Q: What are the target and the starting binder?

A: The target is the sulfurtransferase TusA from Pseudomonadota: MTEHLLDARGLTCPLPILRARKQLKLLEAGQCLTVLATDPSARRDFPSFCAQTGQRLVEESCDADGVLRFVIEKGA

The binder is an antibody Fv: VH: QVQLVQSGAEVAKPGTSVKLSCKASGYTDDDDLMQWVKQRPGQGLEWIGTIDPDDGYTGYAQKFQGKATLTADKSSKTVYMHLSSLASEDSAVYYCARTRIQQDLAFDYWGQGTSVTVSS VL: DIVMTQSHLSMSTSLGDPVSITCKASQDIKNSLAWYQQKPGQSPRRLIYSATSRDIGVPDRFTGSGAGTDFTFTISSVQAEDLAVYYCQQAYGLPITFGGGTKLEIK

Predicted structure:
């Protein structure tokens, strides 16, 4: 399985969302994009983005260093 | 080398609208954002809003909500700004500028500016 | 909104002298700070990005320093063509905001 990763650590709103939007266009339905972020706005922005665009937010977590992780499945 | 070429000066009556354009020529990247900035005579710079020409995403400064509307034509590498309900305070030079979204929101290229004059 | 403050509206200097222009952010913006030069009748031109990096073609007499909230733009030896208004811009987040500008005058 090819892993698709967007490293958006250190980027702030709106850059993580804009870059994720562009990478998801390159994926086929059912493929996943993993996003790493440090901007606290990402906690609100990625769930909203997925809801508005028909993507599925498969996973949301935060590690011990405060790095947010989102796994987004490309919708149809 | 990127160049941003803006449309010509506008003279308009109060209460009307204008549509300004900004066309990118030369190399462009799929991750570019276009910004719009207002500068009244003898005044500083005010950010109006941003547009992603690839998919039409926009963001606006609160002051310009309802005043400015940004659109894009990806095939012609042109973005547009529509200014509505023109009043004397809308008389200004309007700049477009480019942001590469790989790092931050700084503007690496600026257009030459378009003067808008609102007169009775 | 991140408020960007340039405390001096204008500064006068002599040819060949150094000058420093300051910019303060209302919150930590790390190194996401740009400096622009706007000569009379012209569009702004970026001189410095990421607080300290000179753009291509920018003379080495122009330097930027600082991080976090306090930033400085320095011209080590002012030349006649440096007559302009200088703006800082936070490049950290939306809404994008600029300092009010500092006009450099040559006496």
């Amino acid at each position: 399985m090819t892993e698709h990763l967007l490293d958006a650590r250190g980027l702030t709103c709106p850059l993580p969302i804009l870059r994720a939007r562009k990478q998801l266009k390159l994926l086929e339905a059912g493929q996943c994009l993993t996003v790493l972020a440090t901007d606290p706005s990402a906690r609100r922005d990625f769930p909203s983005f997925c809801a508005q665009t028909g993507q599925r937010l498969v996973e949301e977590s935060c590690d011990a260093d405060g790095v947010l992780r989102f796994v987004i499945e490309k919708g149809a | 080398q990127v160049q941003l070429v803006q449309s010509g000066a506008e003279v308009a009556k109060p209460g009307t609208s204008v549509k300004l354009s900004c066309k990118a020529s030369g190399y462009t990247d799929d991750d570019d954002l276009m910004q719009w900035v207002k500068q009244r005579p003898g005044q500083g710079l005010e950010w109006i809003g941003t547009i992603d020409p690839d998919d039409g995403y926009t963001g606006y400064a609160q002051k310009f909500q309802g005043k400015a509307t940004l659109t894009a034509d990806k095939s012609s590498k042109t973005v547009y700004m529509h200014l509505s309900s023109l009043a004397s305070e809308d008389s200004a030079v309007y700049y477009c500028a480019r942001t590469r979204i790989q790092q931050d929101l700084a503007f690496d290229y600026w257009g030459q500016g378009t003067s808008v004059t609102v007169s009775s | 909104d991140i408020v960007m403050t340039q405390s001096h509206l204008s500064m006068s200097t002599s040819l060949g002298d150094p000058v420093s222009i300051t910019c303060k952010a209302s919150q930590d913006i790390k190194n996401s700070l740009a400096w622009y030069q706007q000569k009379p009748g012209q569009s702004p031109r970026r001189l410095i990005y990421s607080a300290t990096s000179r753009d291509i073609g920018v003379p080495d007499r122009f330097t930027g320093s600082g991080a976090g909230t306090d930033f400085t733009f320095t011209i080590s030896s002012v030349q006649a063509e440096d007559l302009a208004v200088y703006y800082c811009q936070q490049a950290y987040g939306l809404p994008i905001t600029f300092g009010g500008g500092t006009k450099l005058e040559i006496k």

Binder residues carry HC or LC for heavy or light chain, numbered sequentially along each; unlabelled residues are the target's. All structures and binding effects here are model predictions, not experimental findings.

Q: What is the site like?

A: A loop bearing Thr12 and Pro14 leads into a helix with hydrophobic Leu15 and Leu18 and basic Arg19, Arg21, Lys22 and Lys25. Heavy-chain loops cover the helix, while LC CDR3 meets the loop. Each candidate is compared with the template, the best design so far.

Q: What does HC Asp55 to Ser do?

A: This CDR2 aspartate lies against Arg21 and Lys25, forming salt bridges with both. The candidate outperforms the starting design in silico and becomes the template. Serine keeps only a contact with Arg21, but HC Asp30 now pairs with Lys25, HC Gln103 gains a backbone hydrogen bond to Arg19, and HC Asp52 trades its Lys22 bridge for contact with Leu18. Thinning a crowded acidic cluster may let the loops settle better.

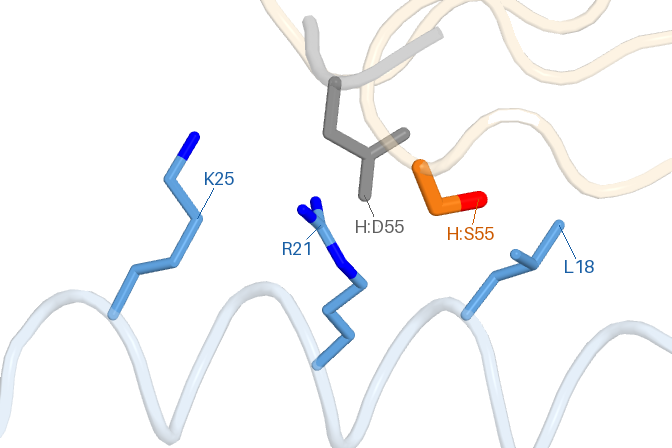
HC Asp55 to Ser near Leu18, Arg21 and Lys25, with the old side chain gray, the new orange and target residues blue. These views use one predicted model apiece and draw its polar contacts as dashes; the description keeps to bonds found in a majority of the models.

Q: And LC Lys30 to Arg?

A: The lysine, in CDR1, has no steady target contact. Predicted affinity is essentially unchanged, so the template stays. Arginine reaches the backbone of Gly10, but a hydrogen bond at the exposed rim probably gains little over one to water.

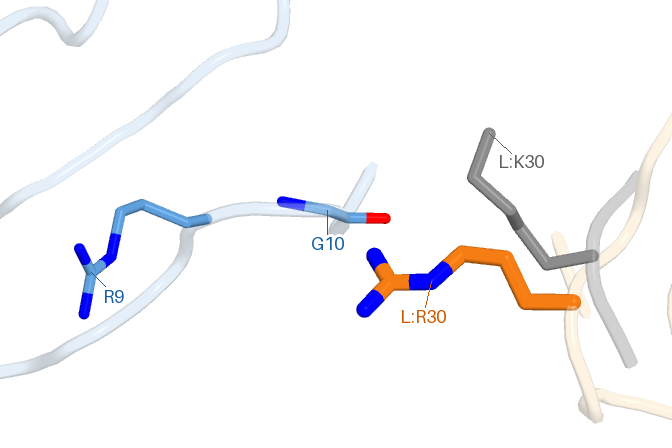
LC Lys30 to Arg near Arg9 and Gly10.

Q: How does HC Leu33 to Tyr fare?

A: This CDR1 leucine rests against Leu18. The calculation strongly disfavors the edit, and it is dropped. No reliable binding arrangement emerges, perhaps because a larger, rigid ring cannot fit where the two leucines meet.

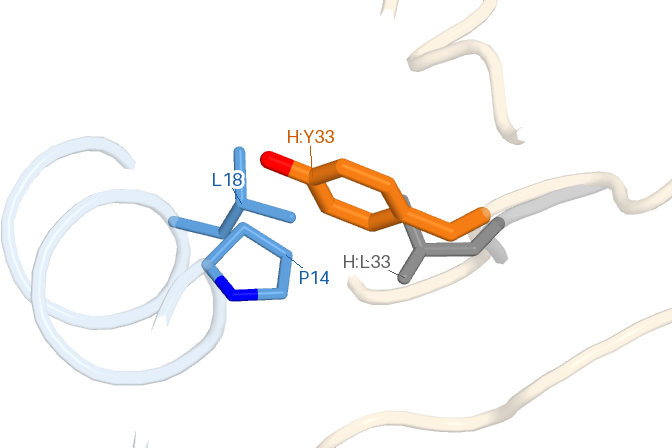
HC Leu33 to Tyr, overlaid on the template's pose, near Pro14 and Leu18.

Q: What about HC Leu105 to Phe?

A: In the template, this CDR3 leucine touches Leu15. Predicted affinity rises, and the edit is carried forward. Phenylalanine keeps the same partner, so the contacts alone don't explain the gain, though its broader face may cover the hydrophobic surface more fully.

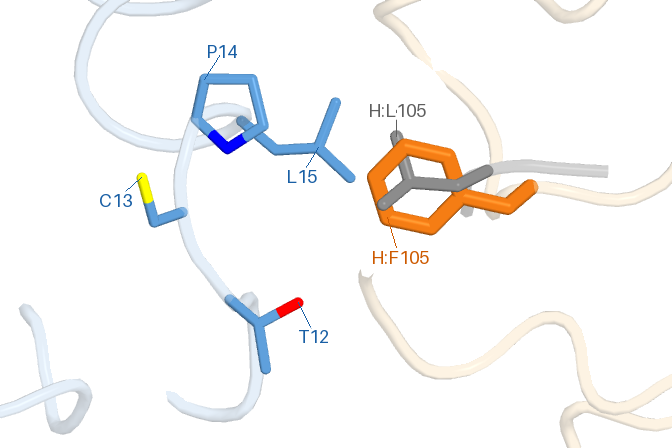
HC Leu105 to Phe near Thr12, Cys13, Pro14 and Leu15.

Q: What happens with LC Gly93 to Lys?

A: The glycine, in CDR3, only grazes Thr12. The edit is predicted to be harmless but no help, and is not kept. Lysine makes fuller contact with Thr12, while HC Ile101 and HC Gln103 lose their backbone hydrogen bonds to Arg19. The gain and losses may cancel.

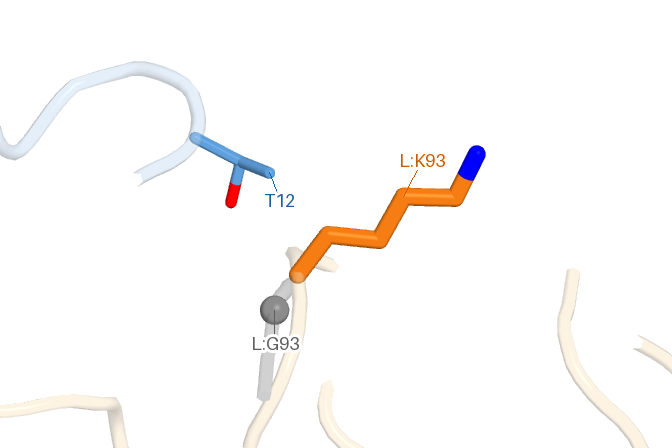
LC Gly93 to Lys beside Thr12.

Q: And its neighbor, LC Leu94 to Tyr?

A: The leucine sits against Pro14. This candidate comes out far behind in the prediction and is set aside. The model cannot place the binder with confidence, suggesting that the space beside the proline does not suit a bulky ring with a polar tip.

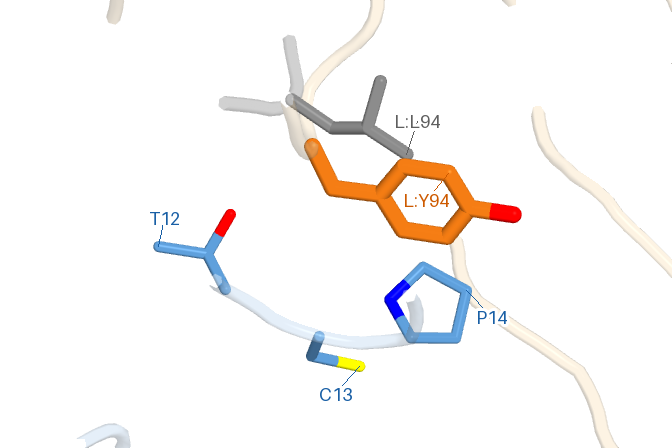
LC Leu94 to Tyr near Thr12, Cys13 and Pro14.

Q: What about LC Leu94 to Asn?

A: The same Pro14 contact is at stake. Predicted affinity falls sharply, so leucine stays. Again the binding mode is uncertain. Asparagine is close to leucine in size but polar, so the two edits together suggest a need for both moderate size and a nonpolar surface.

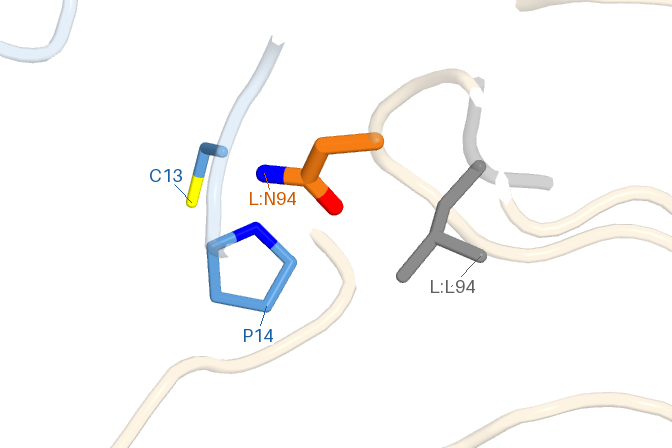
LC Leu94 to Asn near Cys13 and Pro14.

Q: What does HC Ala106 to Ser do?

A: This CDR3 alanine makes no lasting contact with the target. The candidate underperforms badly in silico and is discarded. Serine makes none either, so contacts don't explain the result. The added hydroxyl might disturb the loop's shape.

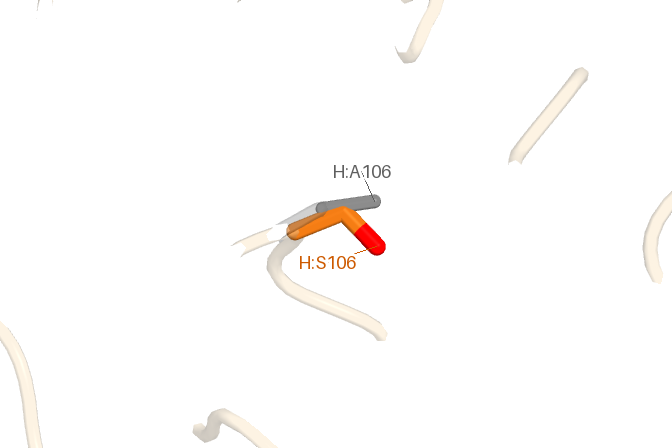
HC Ala106 to Ser, with no target residue close enough to show.

Q: How about HC Tyr57 to Gly?

A: This CDR2 tyrosine, against Leu18 at the start, touches Pro14 in the template. The edit is predicted to be very harmful and is not adopted. No dependable complex is found. Aromatic rings stack well against proline, and glycine presumably gives up that support while loosening the loop.

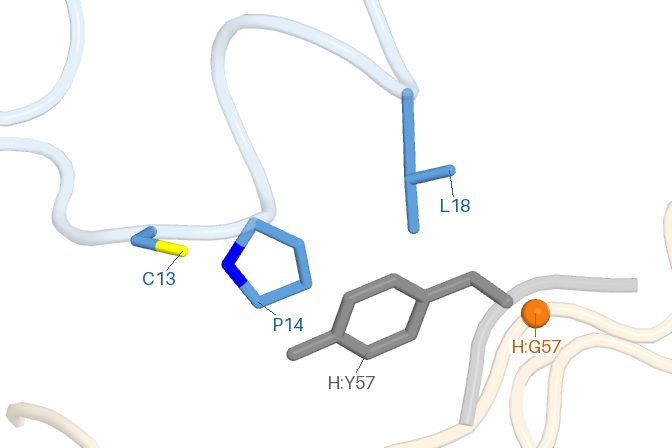
HC Tyr57 to Gly, overlaid on the template's pose, near Cys13, Pro14 and Leu18.

Q: And HC Ile101 to Arg?

A: The isoleucine, in CDR3, contacts Leu18 and Arg19 and forms a backbone hydrogen bond with the latter. Predicted affinity falls steeply, and the template is unchanged. Arginine finds no steady partner. HC Asp31 gains contact with Lys22, but the backbone hydrogen bonds joining HC Asp54 to Arg21 and HC Gln103 to Arg19 disappear. The edit likely removes a hydrophobic anchor and pushes positive charge toward an already basic helix.

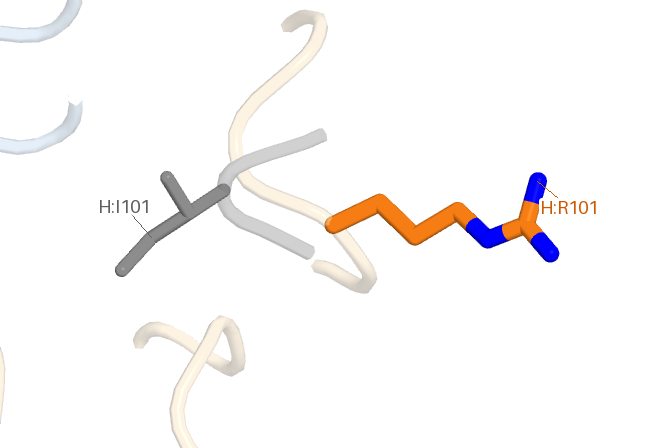
HC Ile101 to Arg, with the old binder overlaid on the new pose and no target residue close enough to show.

Q: What comes of HC Ser55 to Tyr?

A: The serine lies against Arg21. This candidate is heavily disfavored by the calculation, so serine remains. Its placement on the target is unresolved. Both aspartate and serine allow a defined complex, which suggests there is room only for a small side chain.

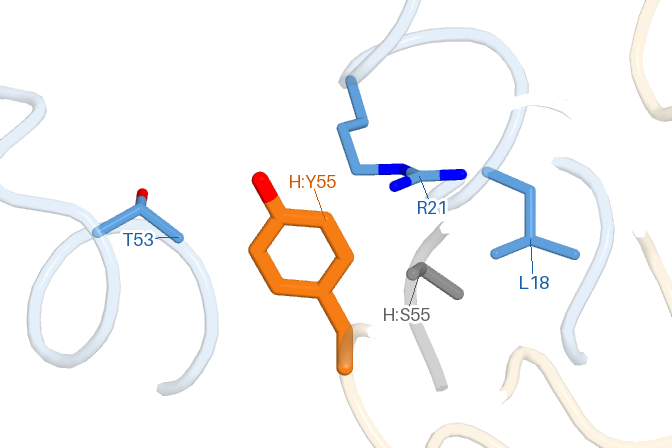
HC Ser55 to Tyr near Leu18, Arg21 and Thr53.

Q: What about HC Tyr57 to Trp?

A: The edit replaces the ring touching Pro14 with a larger one. It comes out far behind in the prediction and is dropped. Tryptophan reaches both Pro14 and Leu18, so lost contact is not the explanation. Its bulk may strain the surrounding fit.

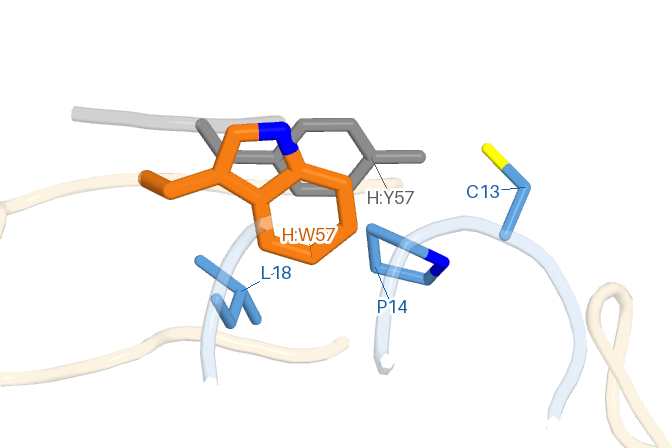
HC Tyr57 to Trp near Cys13, Pro14 and Leu18.

Q: And HC Tyr57 to Glu?

A: Here an acid replaces the ring beside Pro14. The candidate underperforms by a wide margin in silico, leaving the template as it is. The model settles on no convincing arrangement. Although the helix is basic, this spot is nonpolar and probably accommodates a charge poorly.

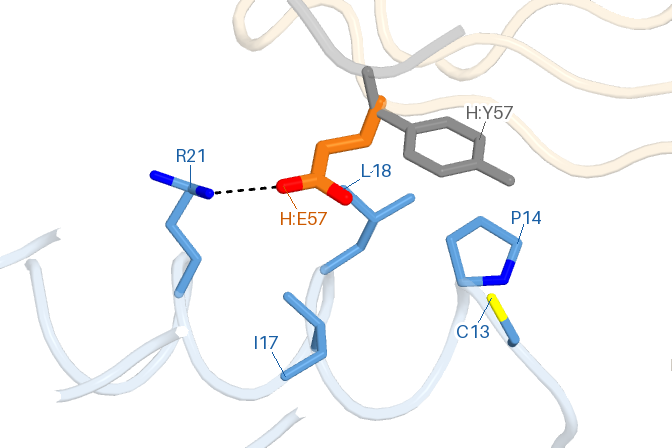
HC Tyr57 to Glu near Cys13, Pro14, Ile17, Leu18 and Arg21.

Q: How does HC Tyr57 to Ser fare?

A: Tyrosine's Pro14 contact is again in play. Predicted affinity falls a long way, and tyrosine stays. The complex is poorly defined, so a hydroxyl alone seems insufficient. Taken together, the four replacements point to a ring of about tyrosine's size.

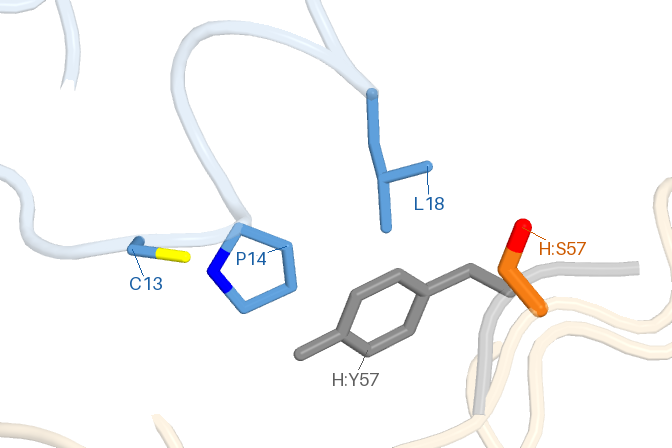
HC Tyr57 to Ser, overlaid on the template's pose, near Cys13, Pro14 and Leu18.

Q: What does HC Asp52 to His do?

A: In the template, this CDR2 aspartate touches Leu18 and has no salt bridge. The edit is predicted to be helpful and joins the template. Histidine still touches Leu18, and a largely neutral ring plausibly suits leucine better than a carboxylate does. HC Asp31 gains contact with Lys22, HC Ile101 reaches Leu15, and HC Lys74 no longer sits near the like-charged Lys25. Lys22 loses its backbone hydrogen bond with HC Asp30 and its salt bridge with HC Asp54.

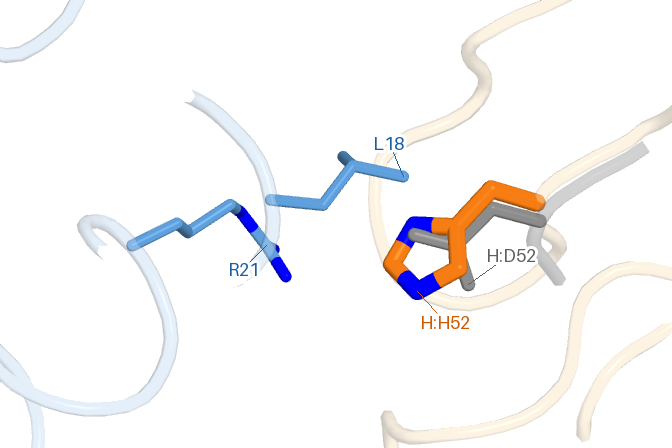
HC Asp52 to His near Leu18 and Arg21.

Q: Which design is best overall?

A: The one combining HC Asp55 to Ser, HC Leu105 to Phe and HC Asp52 to His. It comes out far ahead of the start in the prediction, with a confidently modelled interface.

Its sequence is: VH: QVQLVQSGAEVAKPGTSVKLSCKASGYTDDDDLMQWVKQRPGQGLEWIGTIHPDSGYTGYAQKFQGKATLTADKSSKTVYMHLSSLASEDSAVYYCARTRIQQDFAFDYWGQGTSVTVSS VL: DIVMTQSHLSMSTSLGDPVSITCKASQDIKNSLAWYQQKPGQSPRRLIYSATSRDIGVPDRFTGSGAGTDFTFTISSVQAEDLAVYYCQQAYGLPITFGGGTKLEIK

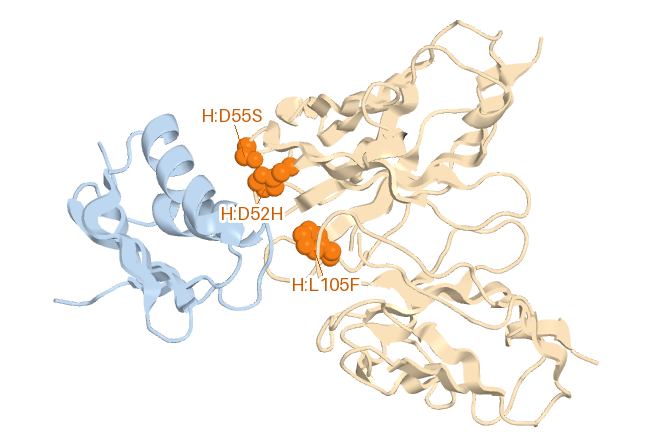
The whole final complex, with the target pale blue, the binder pale orange and the changed side chains as orange spheres.

Q: What does this target want from a binder?

A: The predictions favor a closely fitted hydrophobic center with acids along its edge. Pro14, Leu15 and Leu18 are covered by aliphatic side chains at HC Leu33, HC Ile101 and LC Leu94, and by rings at HC His52, HC Tyr57 and HC Phe105. HC Asp30, HC Asp31 and HC Asp54 pair with the basic patch of Arg21, Lys22 and Lys25, with a small, neutral HC Ser55 alongside. Backbone hydrogen bonds tie HC Ile101, HC Gln102 and HC Gln103 to Arg19, and LC Tyr92 to Thr12.

The calculations disfavor larger rings at HC 33, HC 55, HC 57 and LC 94, small or acidic replacements for HC Tyr57, a polar residue at LC 94, positive charge at HC 101, and even an added hydroxyl on HC Ala106. Extra rim contacts from LC 30 or LC 93 bring no predicted gain.